Mutations in a nanobody designed against the signal recognition particle 9 kDa protein

The starting design is a 113-residue nanobody (VHH) modelled against a largely helical surface of the signal recognition particle 9 kDa protein from Heterotrichida.

Target sequence, possibly a single domain: MVKFRDWDEFSIKGWELATNNPESTRWLLKWNSHRGEFKVKVTSAKQTYTYSLSNFEAEFNKVKQFSLTMTRLLSHSEESKKTKKKQRSRQ

Starting design: DVQLQASGGGSVQAGGSLRLSCVASQNISDDDLLGWYRQVPGSQRERVALIFRKVTSYAGSVEGRFTISRDNAKNSIYLQMNNLKPEDSAVYYCRAFLSGNYWGQGTQVTVSS

This is the structural model for those sequences.
Amino acid sequence: MVKFRDWDEFSIKGWELATNNPESTRWLLKWNSHRGEFKVKVTSAKQTYTYSLSNFEAEFNKVKQFSLTMTRLLSHSEESKKTKKKQRSRQ
Amino acid sequence: DVQLQASGGGSVQAGGSLRLSCVASQNISDDDLLGWYRQVPGSQRERVALIFRKVTSYAGSVEGRFTISRDNAKNSIYLQMNNLKPEDSAVYYCRAFLSGNYWGQGTQVTVSS
Repeated sequence: MVKFRDWDEFSIKGWELATNNPESTRWLLKWNSHRGEFKVKVTSAKQTYTYSLSNFEAEFNKVKQFSLTMTRLLSHSEESKKTKKKQRSRQ
Repeated sequence: DVQLQASGGGSVQAGGSLRLSCVASQNISDDDLLGWYRQVPGSQRERVALIFRKVTSYAGSVEGRFTISRDNAKNSIYLQMNNLKPEDSAVYYCRAFLSGNYWGQGTQVTVSS
């Protein structure tokens, strides 16, 4: 497990896991009752990265932004160069 | 719809340099995740470099030789490739996570010994 002190470094490393292994990468926001703090955690195979939130209210927006990008990385959306007609897949 | 246009590929001898450029049709910002990937025929695309704000991440095989950068004012993403090796030969794709997840069309890099 690797603990990051810098949000931007944590973010890029977490997203790196998702780009390399989208099907095995998971993330969560976790309350740690022993330390009285929230943590953001990204795990893929045996690699785990964490970041502890010092103030959840002050850091909420960056966690929200992180989660939106993570969702895009873990989804199967094909948004680059649309040279072919893409049918709606769930019709 | 966002388009990414990659350019700057070509043929070069080992030890040479190339600079790839990618222009997005929408604004990019420091909060967007941007990257370069490459693909050799018969393989999956592999990550070469990522940039988020001022932090970067590189594949081990290119670290110290390649530099990713961006110019938000020009909606552009760059990859400076130095000390090129034959194993760097591939089609290079830019990727952007803007309002969605977008790929460029790719640009061929061929490094000959």

Both chains are numbered sequentially, without an antibody numbering scheme. The binder's CDR2 lies along target Asp8, Ser11, Ile12, Trp15 and Glu16, and framework Arg47 forms a salt bridge with that glutamate. CDR1 reaches target Trp15 and Thr69, while CDR3 meets target Thr69, Arg72 and Leu73. All structures, and all verdicts on whether a mutation strengthens, weakens or maintains binding, are computed rather than measured. Each mutant is compared with the working design, the best one up to that point.

R53E reverses the charge of a CDR2 arginine that rests against target Asp8 in a salt bridge. The mutant underperforms the starting design in silico by a wide margin, with no reliable binding pose. Placing one carboxylate beside another probably turns attraction into repulsion.

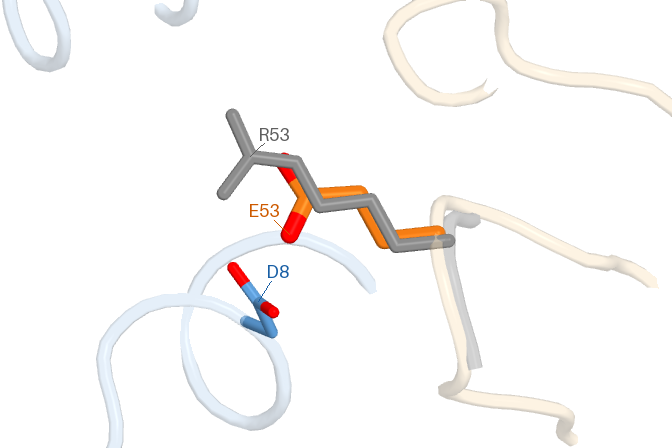
R53E beside target Asp8, overlaid on the earlier pose, with the old side chain gray, the new one orange and target residues blue. Throughout, dashed lines are the polar contacts of just the one model drawn; the description keeps to bonds found in a majority of the models.

F97V shrinks a CDR3 side chain that lies against target Thr69 and Leu73. This mutant outperforms in silico and becomes the working design. Val97 contacts target Thr69 and Arg72, suggesting that a compact hydrophobic group sits more comfortably on this helix than an aromatic ring.

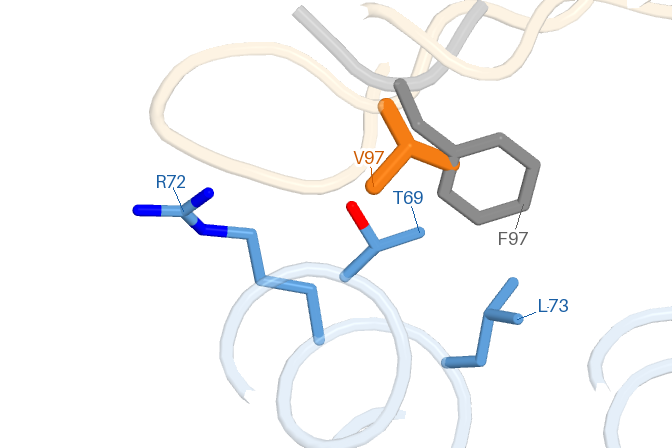
F97V with target Thr69, Arg72 and Leu73.

R53H puts histidine in place of the arginine paired with target Asp8. The result is severe underperformance in silico. No dependable pose emerges, plausibly because histidine is shorter and mostly uncharged at neutral pH.

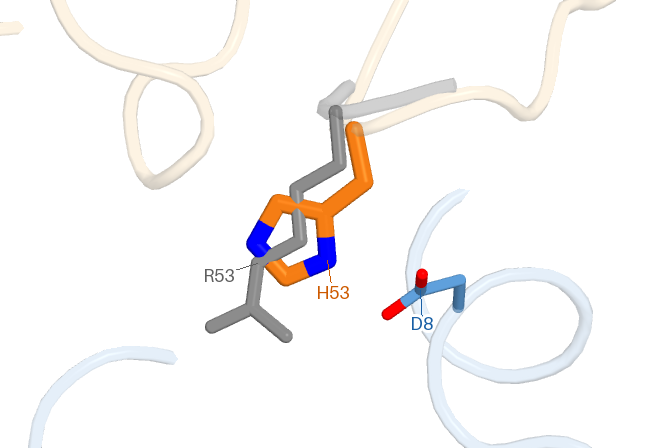
R53H with target Asp8.

L33I alters the CDR1 leucine that touches target Trp15, Thr69 and Leu73. In silico, the mutant falls far short of the working design and cannot be placed with confidence. The two residues are isomers, so the site appears sensitive to shape as well as hydrophobicity.

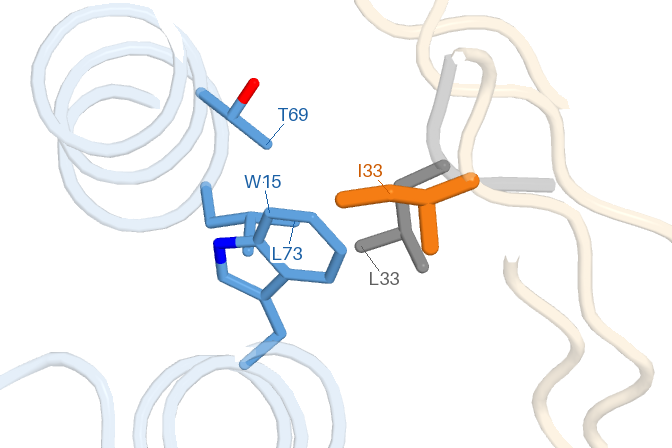
L33I with target Trp15, Thr69 and Leu73.

N101G removes a CDR3 side chain at a position that hydrogen-bonds to the backbone of target Arg72. The mutant outperforms in silico, making F97V/N101G the working design. Gly101 has no persistent target contact. However, binder Val97 gains a backbone hydrogen bond to target Arg72 as binder Ser99 loses one, and binder Val97 and Leu98 pick up target Leu73 and Leu68, respectively. The benefit may come from the loop settling differently.

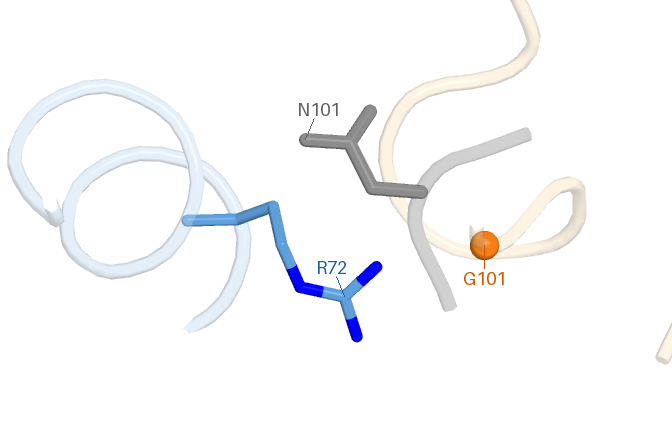
N101G with target Arg72, the old binder overlaid on the new pose.

S57D adds a charge to CDR2, where the serine touches target Ile12 and hydrogen-bonds to target Glu16. It underperforms heavily in silico, leaving no credible pose. Aspartate likely repels the glutamate to which the hydroxyl could donate a hydrogen bond.

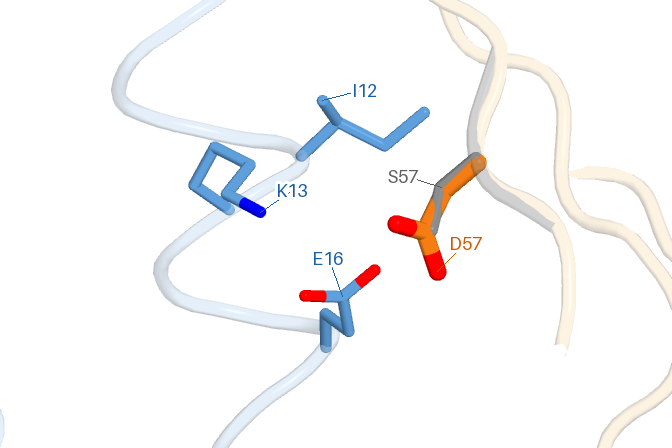
S57D overlaid on the earlier pose, with target Ile12, Lys13 and Glu16.

G101D introduces an acid at the CDR3 glycine, which has no lasting contact with the target. The two designs perform about equally in silico, and Gly101 stays. Asp101 only grazes target Arg72. The Val97 and Leu98 contacts gained with glycine disappear, the Ser99 hydrogen bond returns, and binder Asp31 hydrogen-bonds to target Gln65. Thus neither glycine nor its particular loop contacts seem essential.

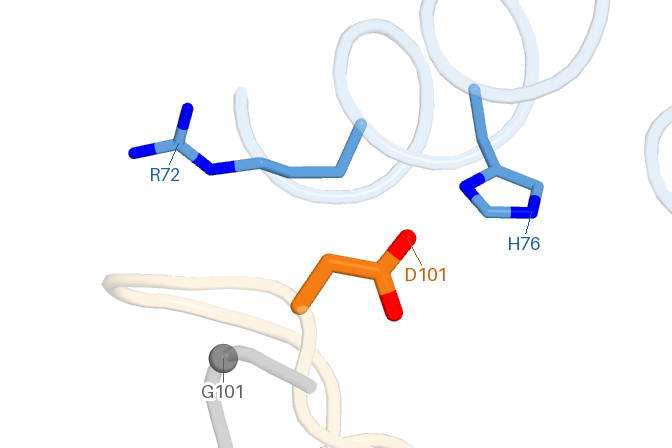
G101D with target Arg72 and His76.

V97I enlarges the valine that lies on target Thr69 and Leu73 and bonds through its backbone to target Arg72. The mutant underperforms in silico. Ile97 touches the same residues and a few contacts appear elsewhere, but binder Leu98 loses target Leu68 and Thr69. The added bulk may displace this neighbor.

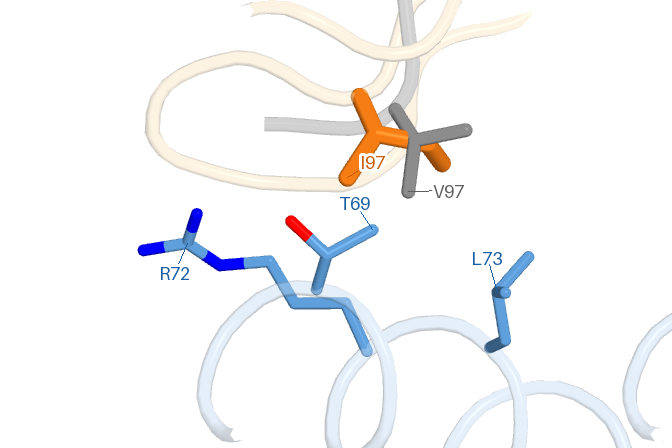
V97I with target Thr69, Arg72 and Leu73.

I51E places an acid at a CDR2 position that only brushes target Ile12. Performance in silico drops far below that of the working design, and the pose becomes uncertain. So slight a contact does not explain the loss; the isoleucine may instead support the binder's own fold.

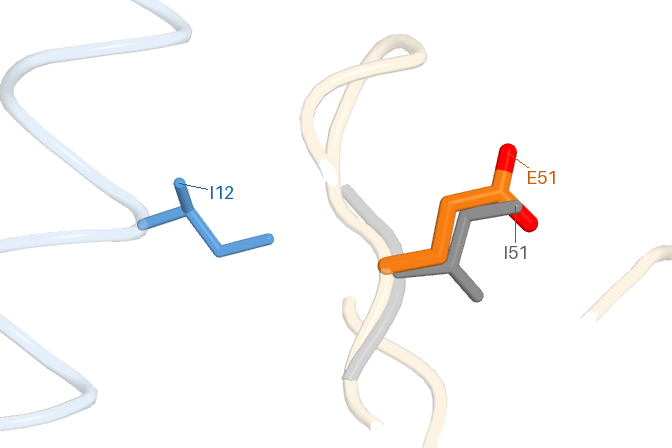
I51E overlaid on the earlier pose, with target Ile12.

R95L replaces an arginine at the base of CDR3 that lightly touches target Arg72 and Leu73. This mutant underperforms substantially in silico. Leu95 makes no stable target contact, binder Arg47 loses target Thr19 and Asn20, and the Val97 backbone bond to target Arg72 disappears. New hydrogen bonds from binder Tyr37 to target Thr19 and binder Gly101 to target His76 evidently do not compensate. Arg95 may help position its neighbors.

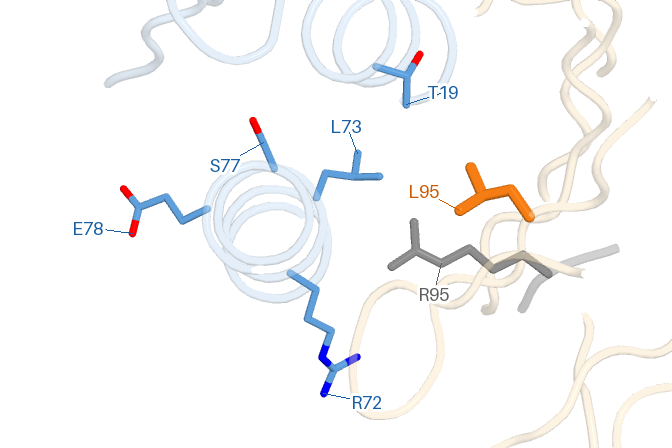
R95L with target Thr19, Arg72, Leu73, Ser77 and Glu78.

I51P substitutes proline for the isoleucine that skims target Ile12. A large shortfall in silico follows, with no trustworthy pose. As with glutamate, disturbed support for CDR2 is a plausible cause, here compounded by proline's constrained backbone.

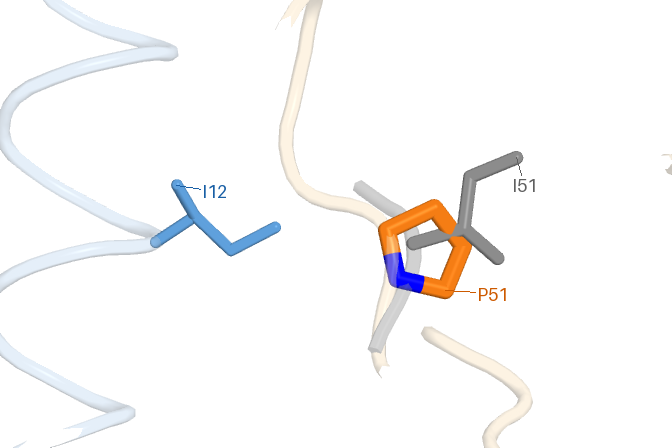
I51P overlaid on the earlier pose, with target Ile12.

V97F restores the original ring, now alongside Gly101, where valine contacts target Thr69, Arg72 and Leu73. The mutant greatly underperforms in silico. Phe97 keeps target Leu73 and the backbone bond to target Arg72 but loses Thr69, while binder Arg47 and Leu50 part from target Glu16, breaking a salt bridge. Extra bulk here may shift the whole binder.

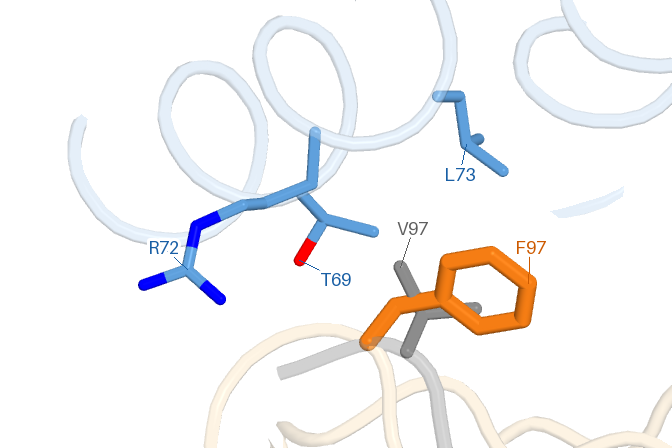
V97F with target Thr69, Arg72 and Leu73.

L98E charges a CDR3 position where leucine rests on target Leu68 and Thr69. In silico it underperforms sharply, and no convincing pose is found. Burying a carboxylate against this largely nonpolar patch is probably costly, even with target Arg72 nearby.

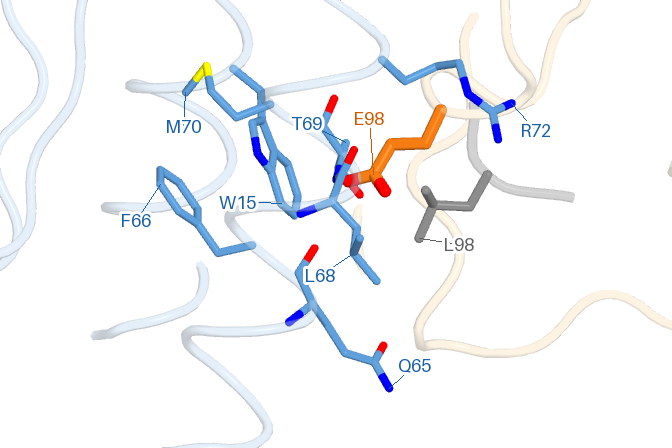
L98E overlaid on the earlier pose, with target residues including Leu68, Thr69 and Arg72.

L33P exchanges the leucine lying against target Trp15 and Thr69 for proline. The working design far outperforms this mutant in silico. The pose is unresolved, perhaps because proline lacks leucine's reach and also restricts the CDR1 backbone.

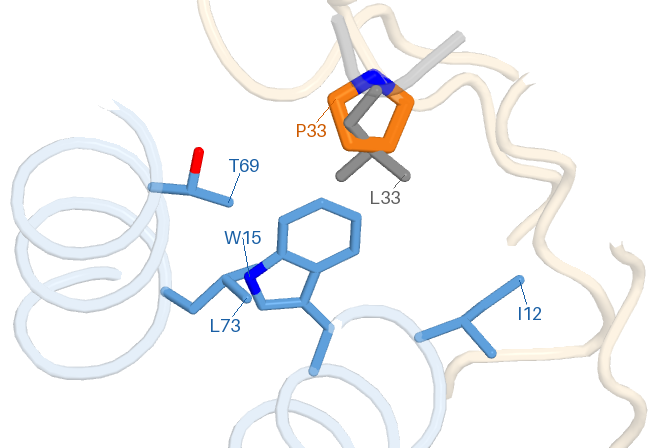
L33P with target Ile12, Trp15, Thr69 and Leu73.

L98V shortens the side chain that covers target Leu68 and Thr69. The mutant underperforms in silico, though less than L98E. Val98 makes only glancing contact with target Arg72, and binder Val97 loses its backbone bond to that residue. Valine seems too short to reach the patch that leucine covers.

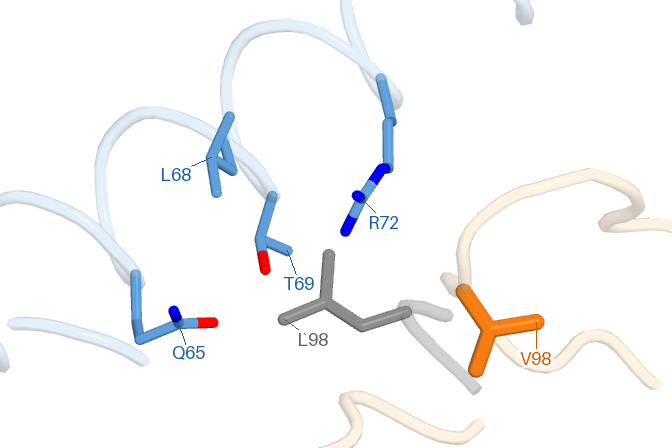
L98V with target Gln65, Leu68, Thr69 and Arg72.

R53E, now on the F97V/N101G background, again replaces the arginine that forms a salt bridge with target Asp8. It underperforms drastically in silico and yields no reliable pose. The CDR3 mutations apparently cannot offset the charge reversal.

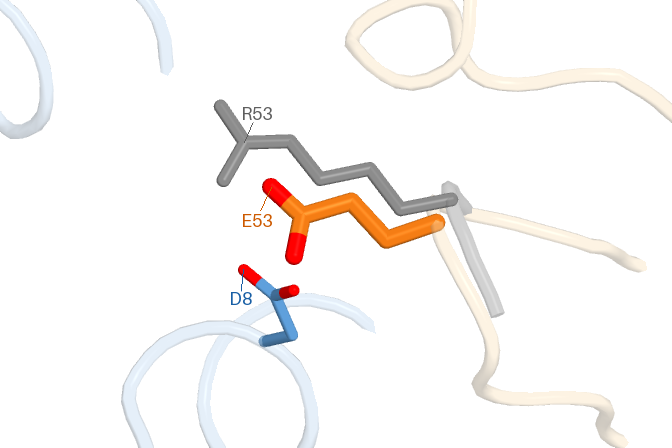
R53E overlaid on the working design's pose, with target Asp8.

L33V trims the leucine in contact with target Trp15 and Thr69. The deficit in silico is large, and the mutant finds no well-defined pose. Together with isoleucine and proline, this suggests that the site needs leucine's length and its branching farther from the backbone.

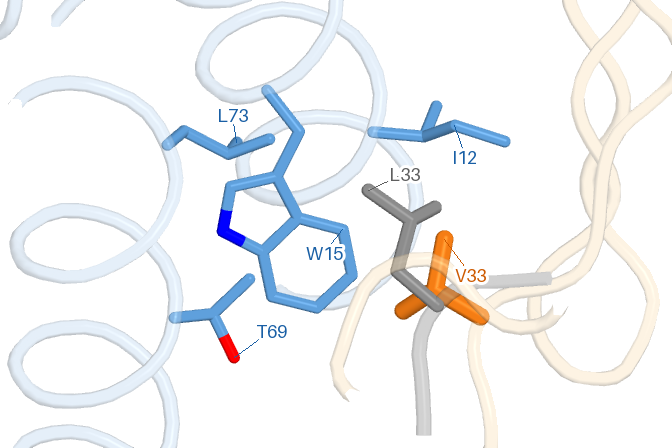
L33V with target Ile12, Trp15, Thr69 and Leu73.

V55I adds a carbon to the CDR2 valine that sits against target Asp8, Glu9 and Ile12. This mutant strongly underperforms in silico. Ile55 retains those partners, yet binder Leu98 loses target Leu68 and Thr69. The local contacts offer no explanation, though a small tilt of the binder could loosen CDR3.

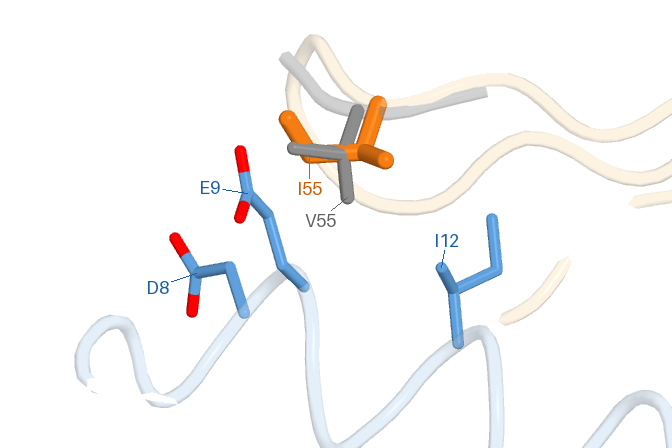
V55I with target Asp8, Glu9 and Ile12.

D31Y swaps the CDR1 aspartate touching target Gln65 for an aromatic residue. In silico, the mutant lags far behind the working design. Tyr31 still touches Gln65 and binder Arg53 packs against target Asp8, but binder Leu98 loses target Thr69. The ring may crowd the interface edge, although these modest changes hardly account for so large a loss.

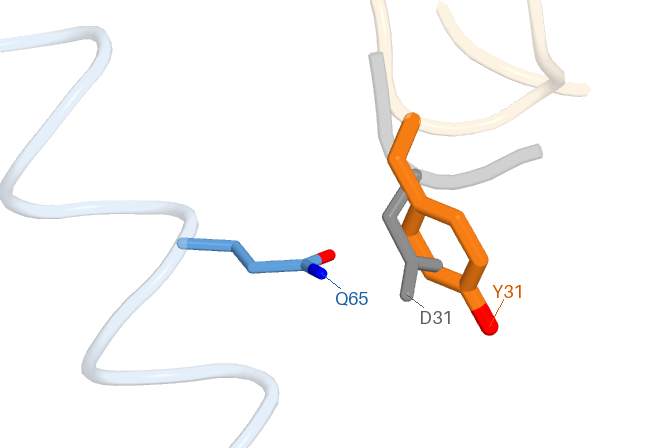
D31Y with target Gln65.

The best design overall is F97V/N101G, which far outperforms the starting design in silico. Its predicted interface is of moderate confidence.

Final design: DVQLQASGGGSVQAGGSLRLSCVASQNISDDDLLGWYRQVPGSQRERVALIFRKVTSYAGSVEGRFTISRDNAKNSIYLQMNNLKPEDSAVYYCRAVLSGGYWGQGTQVTVSS

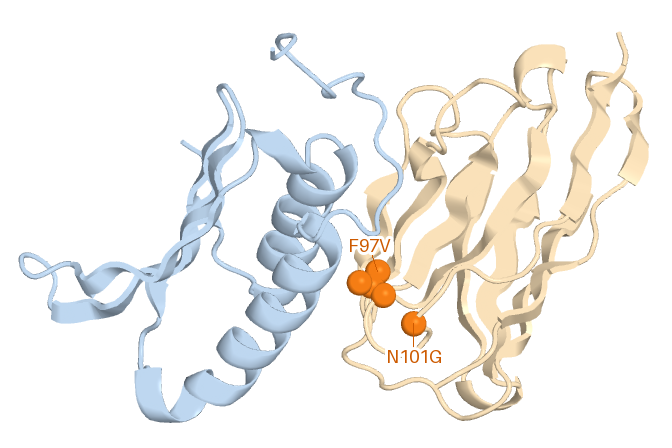
The final complex, with the target pale blue, the binder pale orange and the F97V/N101G positions marked by orange spheres.

The predictions favor a binder that combines closely fitted hydrophobic side chains with partners for the target's acids. Among the residues tried, they prefer leucine at binder position 33 against target Trp15 and Thr69, a compact valine at 97 against target Thr69 and Leu73, leucine at 98 against target Leu68 and Thr69, and valine at 55 beside target Ile12. Target Asp8 is best met by the positive charge of Arg53, and target Glu16 by the hydroxyl of Ser57. Binder Arg47, Tyr37, Leu50 and Phe52 also carry the modelled interface but are untested by mutation.

The predictions also favor keeping binder Ile51 and Arg95, despite their slight target contact, and Asp31 over tyrosine. At binder position 101, glycine is preferred to asparagine, and aspartate does about as well as glycine. The changes to avoid in the binder are acids at 51, 53, 57 or 98, histidine at 53, proline at 33 or 51, β-branched replacements for the leucines at 33 and 98, and extra bulk at 55 or 97.